Target: RES family NAD+ phosphorylase from Microvirga

Target sequence: MPPHATPPLPPAWLNSSKLPVEVVSAGTSLFRVHRHTFDPVFFGPGAGKPAAYRFDAPNGEYGVLYIGFELESAFVETLLRNPAVRLVSQSEIDERHWTEFQTTRELRLAMMHGNGLSTMGATAIVTSGGYPRSRAWSHAIWSHPDSVDGIAYQSKHDPERKCIALFDRAADAINLHNGPQPFNTSWIAETLKHYGKGLDVS

Starting minibinder: MKRPIDREELRRALSRRDPGSVLVLFAALYTLEQEKEIMKIHEELVPGFEAVSLEDRDGWRIYRYRLNGRPRVVAVAVD

All structures and binding effects described here were computed, not measured.

## Mutant 1: V74->I

V74, in the binder's third strand, lay against target L87. Isoleucine was predicted to bind better, and this mutant became the running best. I74 still touched L87, and binder S21 gained a hydrogen bond to the backbone of target R86. The extra methyl group may have improved the fit.

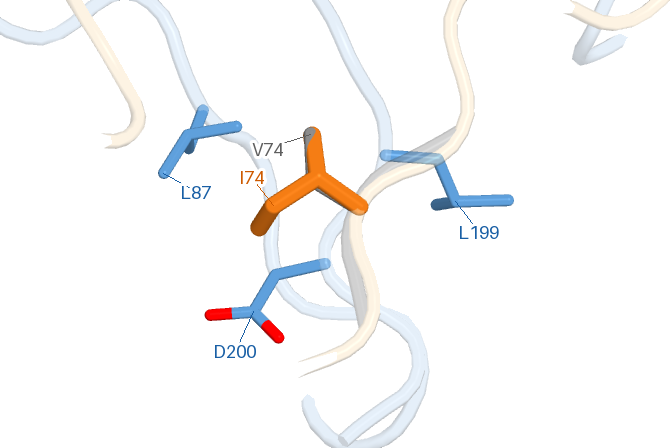
V74->I near target L87, L199 and D200, with the old side chain gray, the new one orange and target residues blue. Only one of the repeated predictions is pictured each time, with dashes for its possible hydrogen bonds; the discussion ignores those that don't recur across predictions.

## Mutant 2: A77->Y

Further along that strand, A77 touched target A189. Predicted affinity was higher with tyrosine, which was kept. Y77 reached both A189 and K193 of the target, although the hydrogen bond from binder S21 disappeared. The ring probably covered helical surface that alanine could not reach.

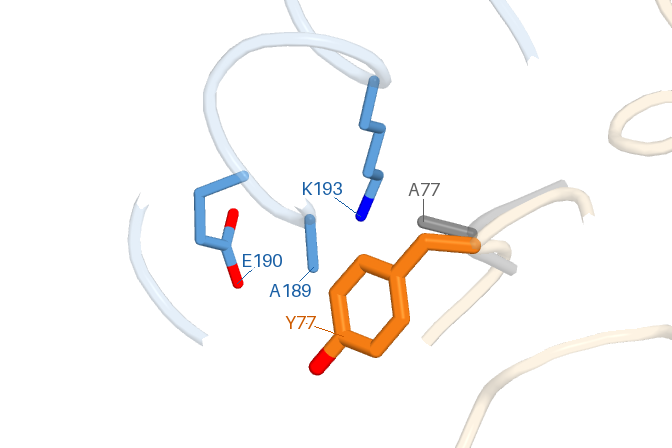
A77->Y with target A189, E190 and K193.

## Mutant 3: L25->D

L25, in the binder's second helix, rested on target R86. The mutation was predicted to boost binding and was carried forward. D25 preserved the contact and added a salt bridge, suggesting that a negative charge suited this arginine better than a hydrocarbon did.

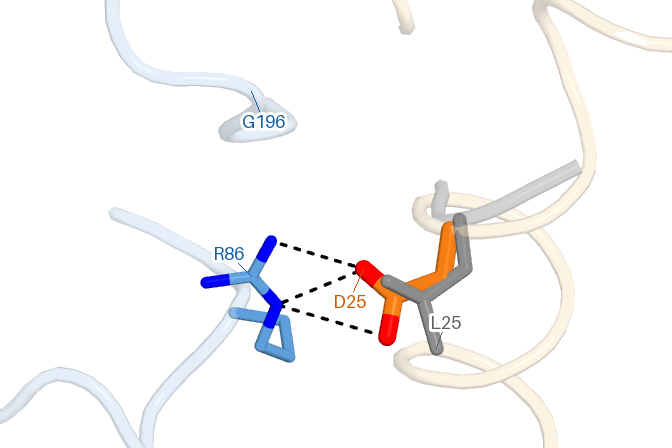
L25->D beside target R86 and G196.

## Mutant 4: G20->I/V73->Y

G20 in the second helix grazed target L87, while V73 in the third strand touched target V201 and formed backbone hydrogen bonds with V201 and S202. This mutant was predicted to bind far worse than the running best. I20 met L87 and Y73 added packing against S202, but binder V24 lost target L87 and G198, and binder D25 lost its packing against target R86. Either larger residue could have displaced the helix.

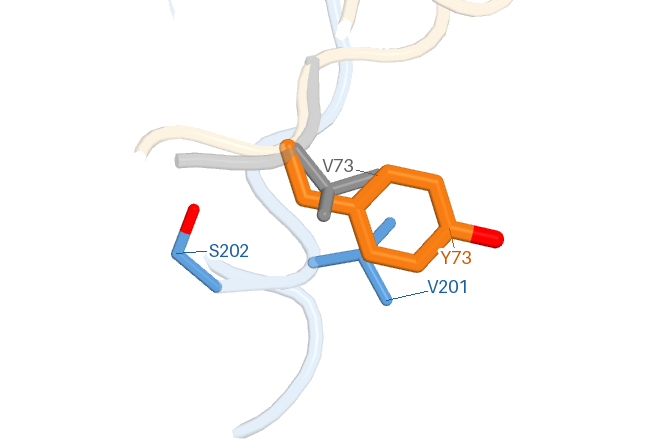
V73->Y with target V201 and S202.

## Mutant 5: D25->N

Binder D25 lay against target R86 in a salt bridge. With asparagine, predicted affinity was lower, so aspartate stayed. N25 made only a hydrogen bond to R86. Since the two side chains are similar in size, the missing charge was the likely cause.

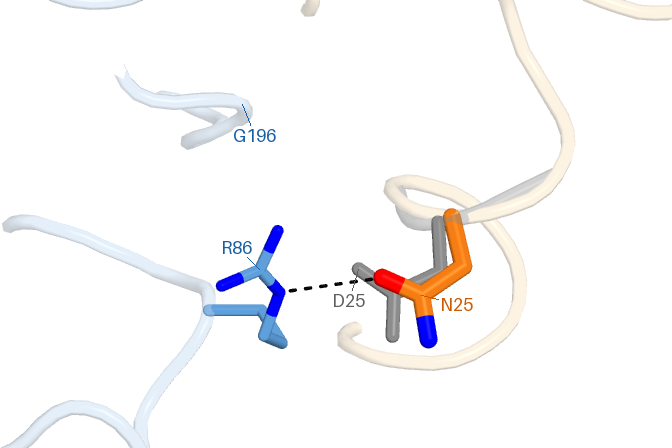
D25->N near target R86 and G196.

## Mutant 6: R72->H/D79->E

R72 in the third strand formed a salt bridge with target D200 and a hydrogen bond to S202, and the binder's terminal D79 hydrogen-bonded through its backbone to target K193. By the model, the mutant was far less likely to bind. E79 kept its bond, but H72 only brushed S202, and binder D25 lost packing against target R86. The broken salt bridge was the likeliest cause, though neither mutation was tried alone.

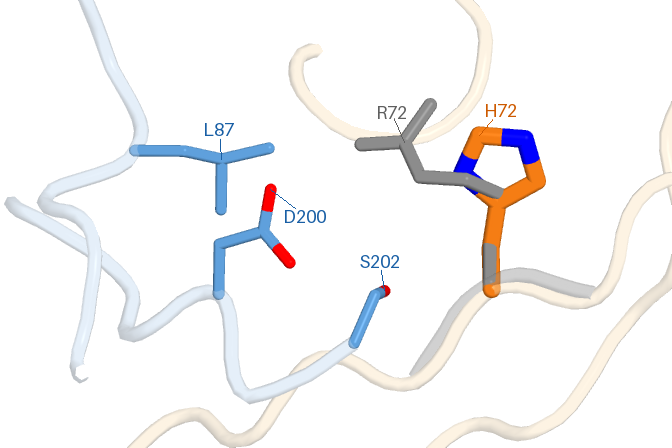
R72->H among target L87, D200 and S202.

## Mutant 7: A75->P

The backbone of A75, in the third strand, paired with that of target L199. Proline was predicted to diminish binding greatly, and the binder could not be placed reliably on the target. Proline lacks an amide hydrogen and distorts strands, so it probably disrupted the pairing.

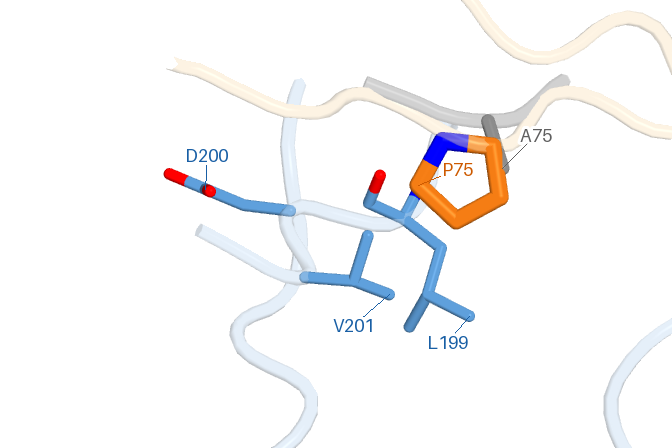
A75->P overlaid on the earlier design's pose, with target L199, D200 and V201.

## Mutant 8: A75->L/V76->L

Binder A75 paired with target L199, while its neighbor V76 hardly reached target G198. Predicted affinity was far lower for the double mutant. L75 kept the pairing and pressed against target L199 and V201, and L76 skimmed target K197 and G198. However, binder V24 lost target K197, binder W60 lost L199, and binder V73 lost backbone pairing with target S202. The added bulk may have pried the surfaces apart.

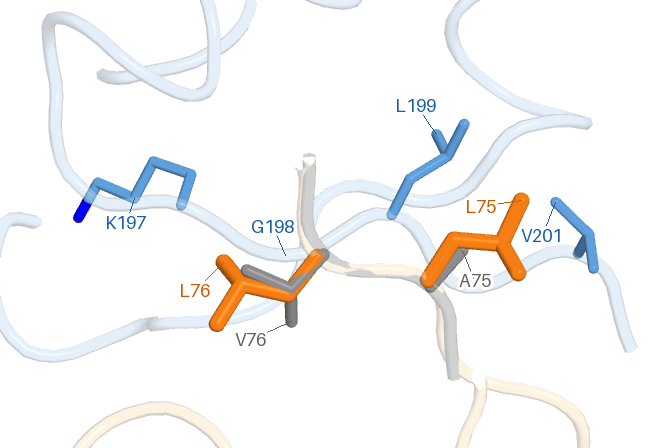
A75->L/V76->L with target K197, G198, L199 and V201.

## Mutant 9: R17->S/V73->L

R17, in a binder loop, held its positive charge near target R86, and binder V73 paired with target V201 and S202. Together the mutations were predicted to diminish binding. S17 had no lasting target contact, and L73 retained valine's contacts. These contacts did not explain the decline, as removing a like charge would be expected to help.

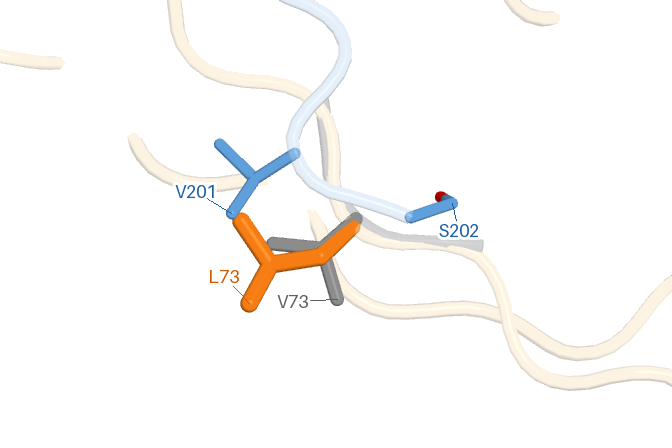
V73->L beside target V201 and S202.

## Mutant 10: I74->Y

In the running best, I74 touched target L87 and D200. The tyrosine mutant was predicted to bind much worse. Y74 kept both neighbors, but binder V24 parted from target R86, K197 and G198, suggesting that the ring could not fit without shifting the second helix.

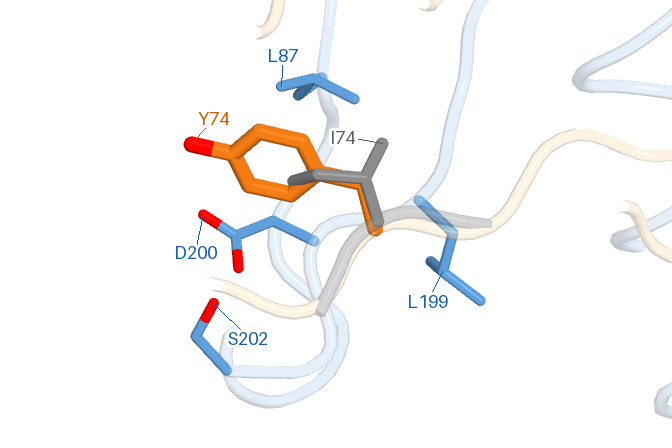
I74->Y among target L87, L199, D200 and S202.

## Mutant 11: R72->Q/I74->T

Binder R72 bonded with target D200 and S202, and binder I74 sat against target L87 and D200. Replacing both left predicted affinity far lower. Q72 still hydrogen-bonded to S202 and T74 touched L87, but neither held D200. Binder V73 lost backbone pairing with S202, and binder R17 settled against target R86. Releasing D200 plausibly mattered, though the mutations' effects could not be separated.

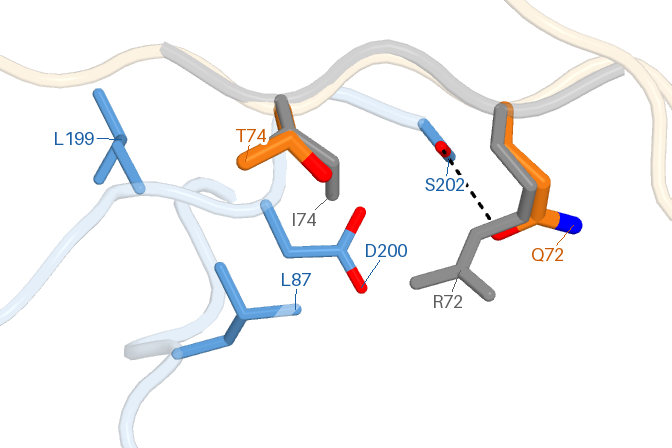
R72->Q/I74->T with target L87, L199, D200 and S202.

## Mutant 12: I74->V

This mutation returned binder I74, which contacted target L87 and D200, to valine. Predicted affinity was essentially unchanged, and the running best kept isoleucine. V74 touched only L87, so isoleucine's earlier advantage apparently depended on the surrounding sequence.

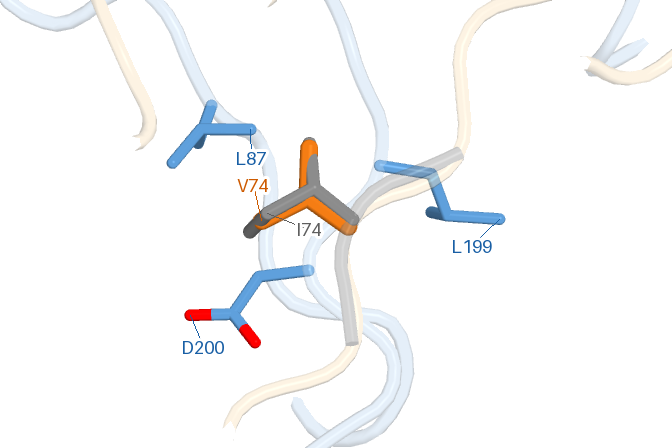
I74->V near target L87, L199 and D200.

## Mutant 13: S21->E

S21 in the second helix leaned on target R86. Glutamate made the design less likely to bind, by the model. E21 touched target R86 and L87 and hydrogen-bonded to the R86 backbone, but formed no salt bridge. Binder D25 lost packing against R86 and binder R72 lost its bond to target S202, which may have outweighed the gains.

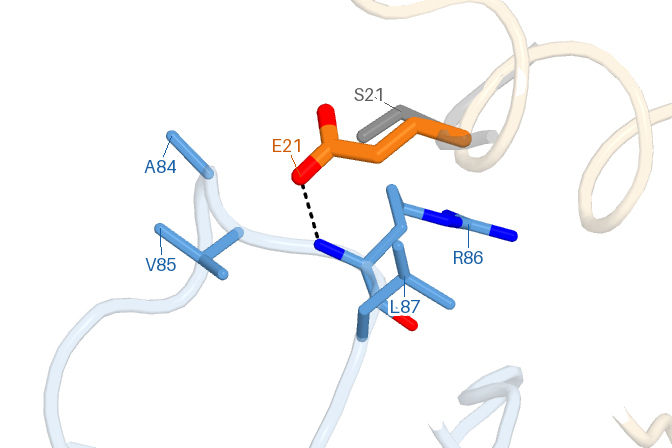
S21->E with target A84, V85, R86 and L87.

## Mutant 14: V24->T

V24 in the second helix nestled among target R86, L87, K197 and G198. The mutant was predicted to bind about as well as the running best and was not adopted. T24 retained only K197 and G198, hinting that valine's other contacts contributed little.

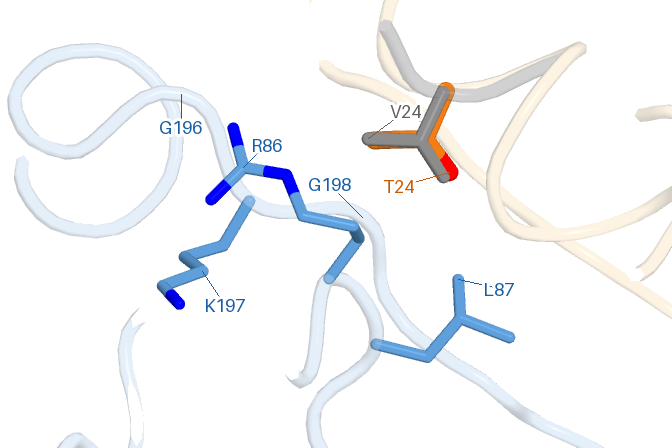
V24->T among target R86, L87, G196, K197 and G198.

## Mutant 15: D18->M/D25->E

D18, in a binder loop, had no stable target partner, whereas binder D25 formed the salt bridge with target R86. The double mutant was predicted to bind worse. M18 found no partner either, and E25 touched R86 without bridging to it. Glutamate may have been too long to position its charge, though an effect of M18 could not be excluded.

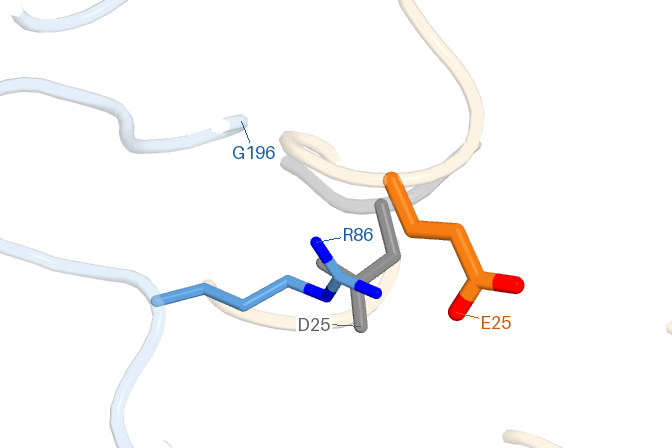
D25->E beside target R86 and G196.

## Mutant 16: Y77->H

Binder Y77 lay across target A189 and K193. Histidine was predicted to diminish binding sharply. H77 touched the same residues, so the contacts alone offered no explanation. Its smaller, more polar ring may have covered them less well.

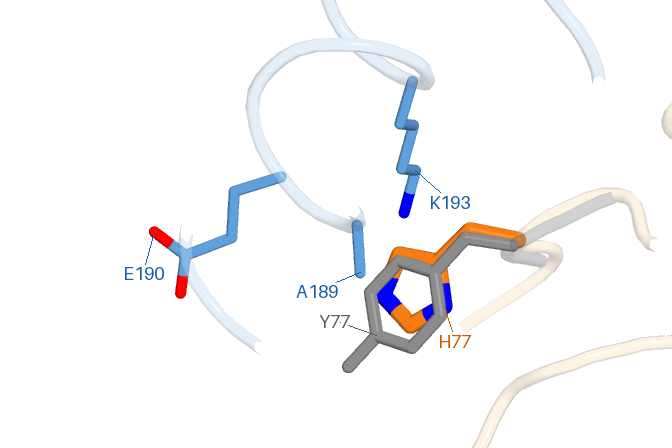
Y77->H with target A189, E190 and K193.

## Mutant 17: V24->N/D79->A

Binder V24 contacted target R86, L87, K197 and G198, and the backbone of binder D79 bonded to target K193. Predicted affinity was higher, making this the running best. N24 gave up R86, kept L87 and K197, and hydrogen-bonded to the backbone of target G196 and G198. A79 preserved the K193 bond. The new hydrogen bonds were a plausible reason, but neither mutation was tested alone.

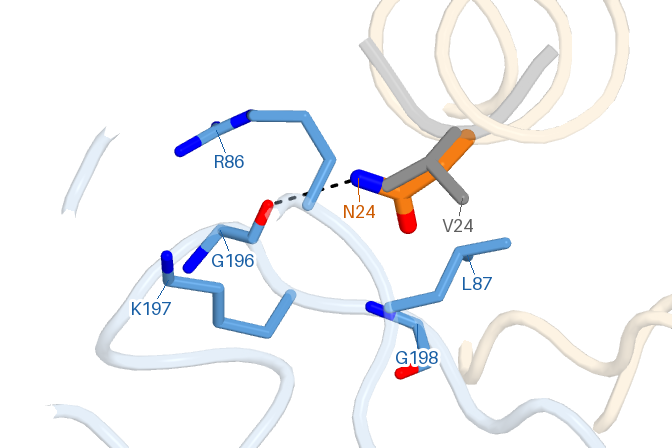
V24->N among target R86, L87, G196, K197 and G198.

## The final design and what the predictions favored

The overall best was mutant 17, which carried V24->N/L25->D/V74->I/A77->Y/D79->A and was predicted to bind far better than the start, with a confidently modelled interface.

Final sequence: MKRPIDREELRRALSRRDPGSVLNDFAALYTLEQEKEIMKIHEELVPGFEAVSLEDRDGWRIYRYRLNGRPRVIAVYVA

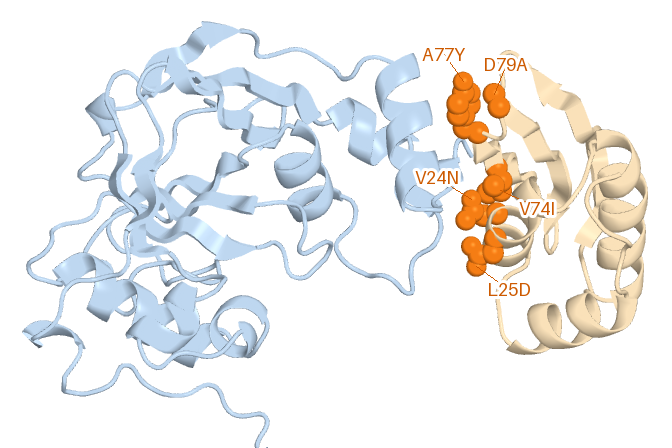
The final complex, with the target pale blue, the binder pale orange and side chains that differ from the start as orange spheres.

The predictions favored a binder strand paired with target L199, V201 and S202 through the backbones of V73 and A75. Along it, they preferred arginine at 72 for target D200, isoleucine or valine at 74 for target L87, and tyrosine at 77 for target A189 and K193. Binder W60 covered target A189 and L199 but was never varied. On the binder's helix, they favored aspartate at 25 for target R86, serine over glutamate at 21 and, in combination with A79, asparagine at 24 for the target's loop backbone.

By the model, the binder changes to avoid were proline at 75, tyrosine at 74, histidine at 77 and the loss of either salt bridge. Larger residues at 20, 73, 75 and 76 were also disfavored, although that evidence came from double mutants.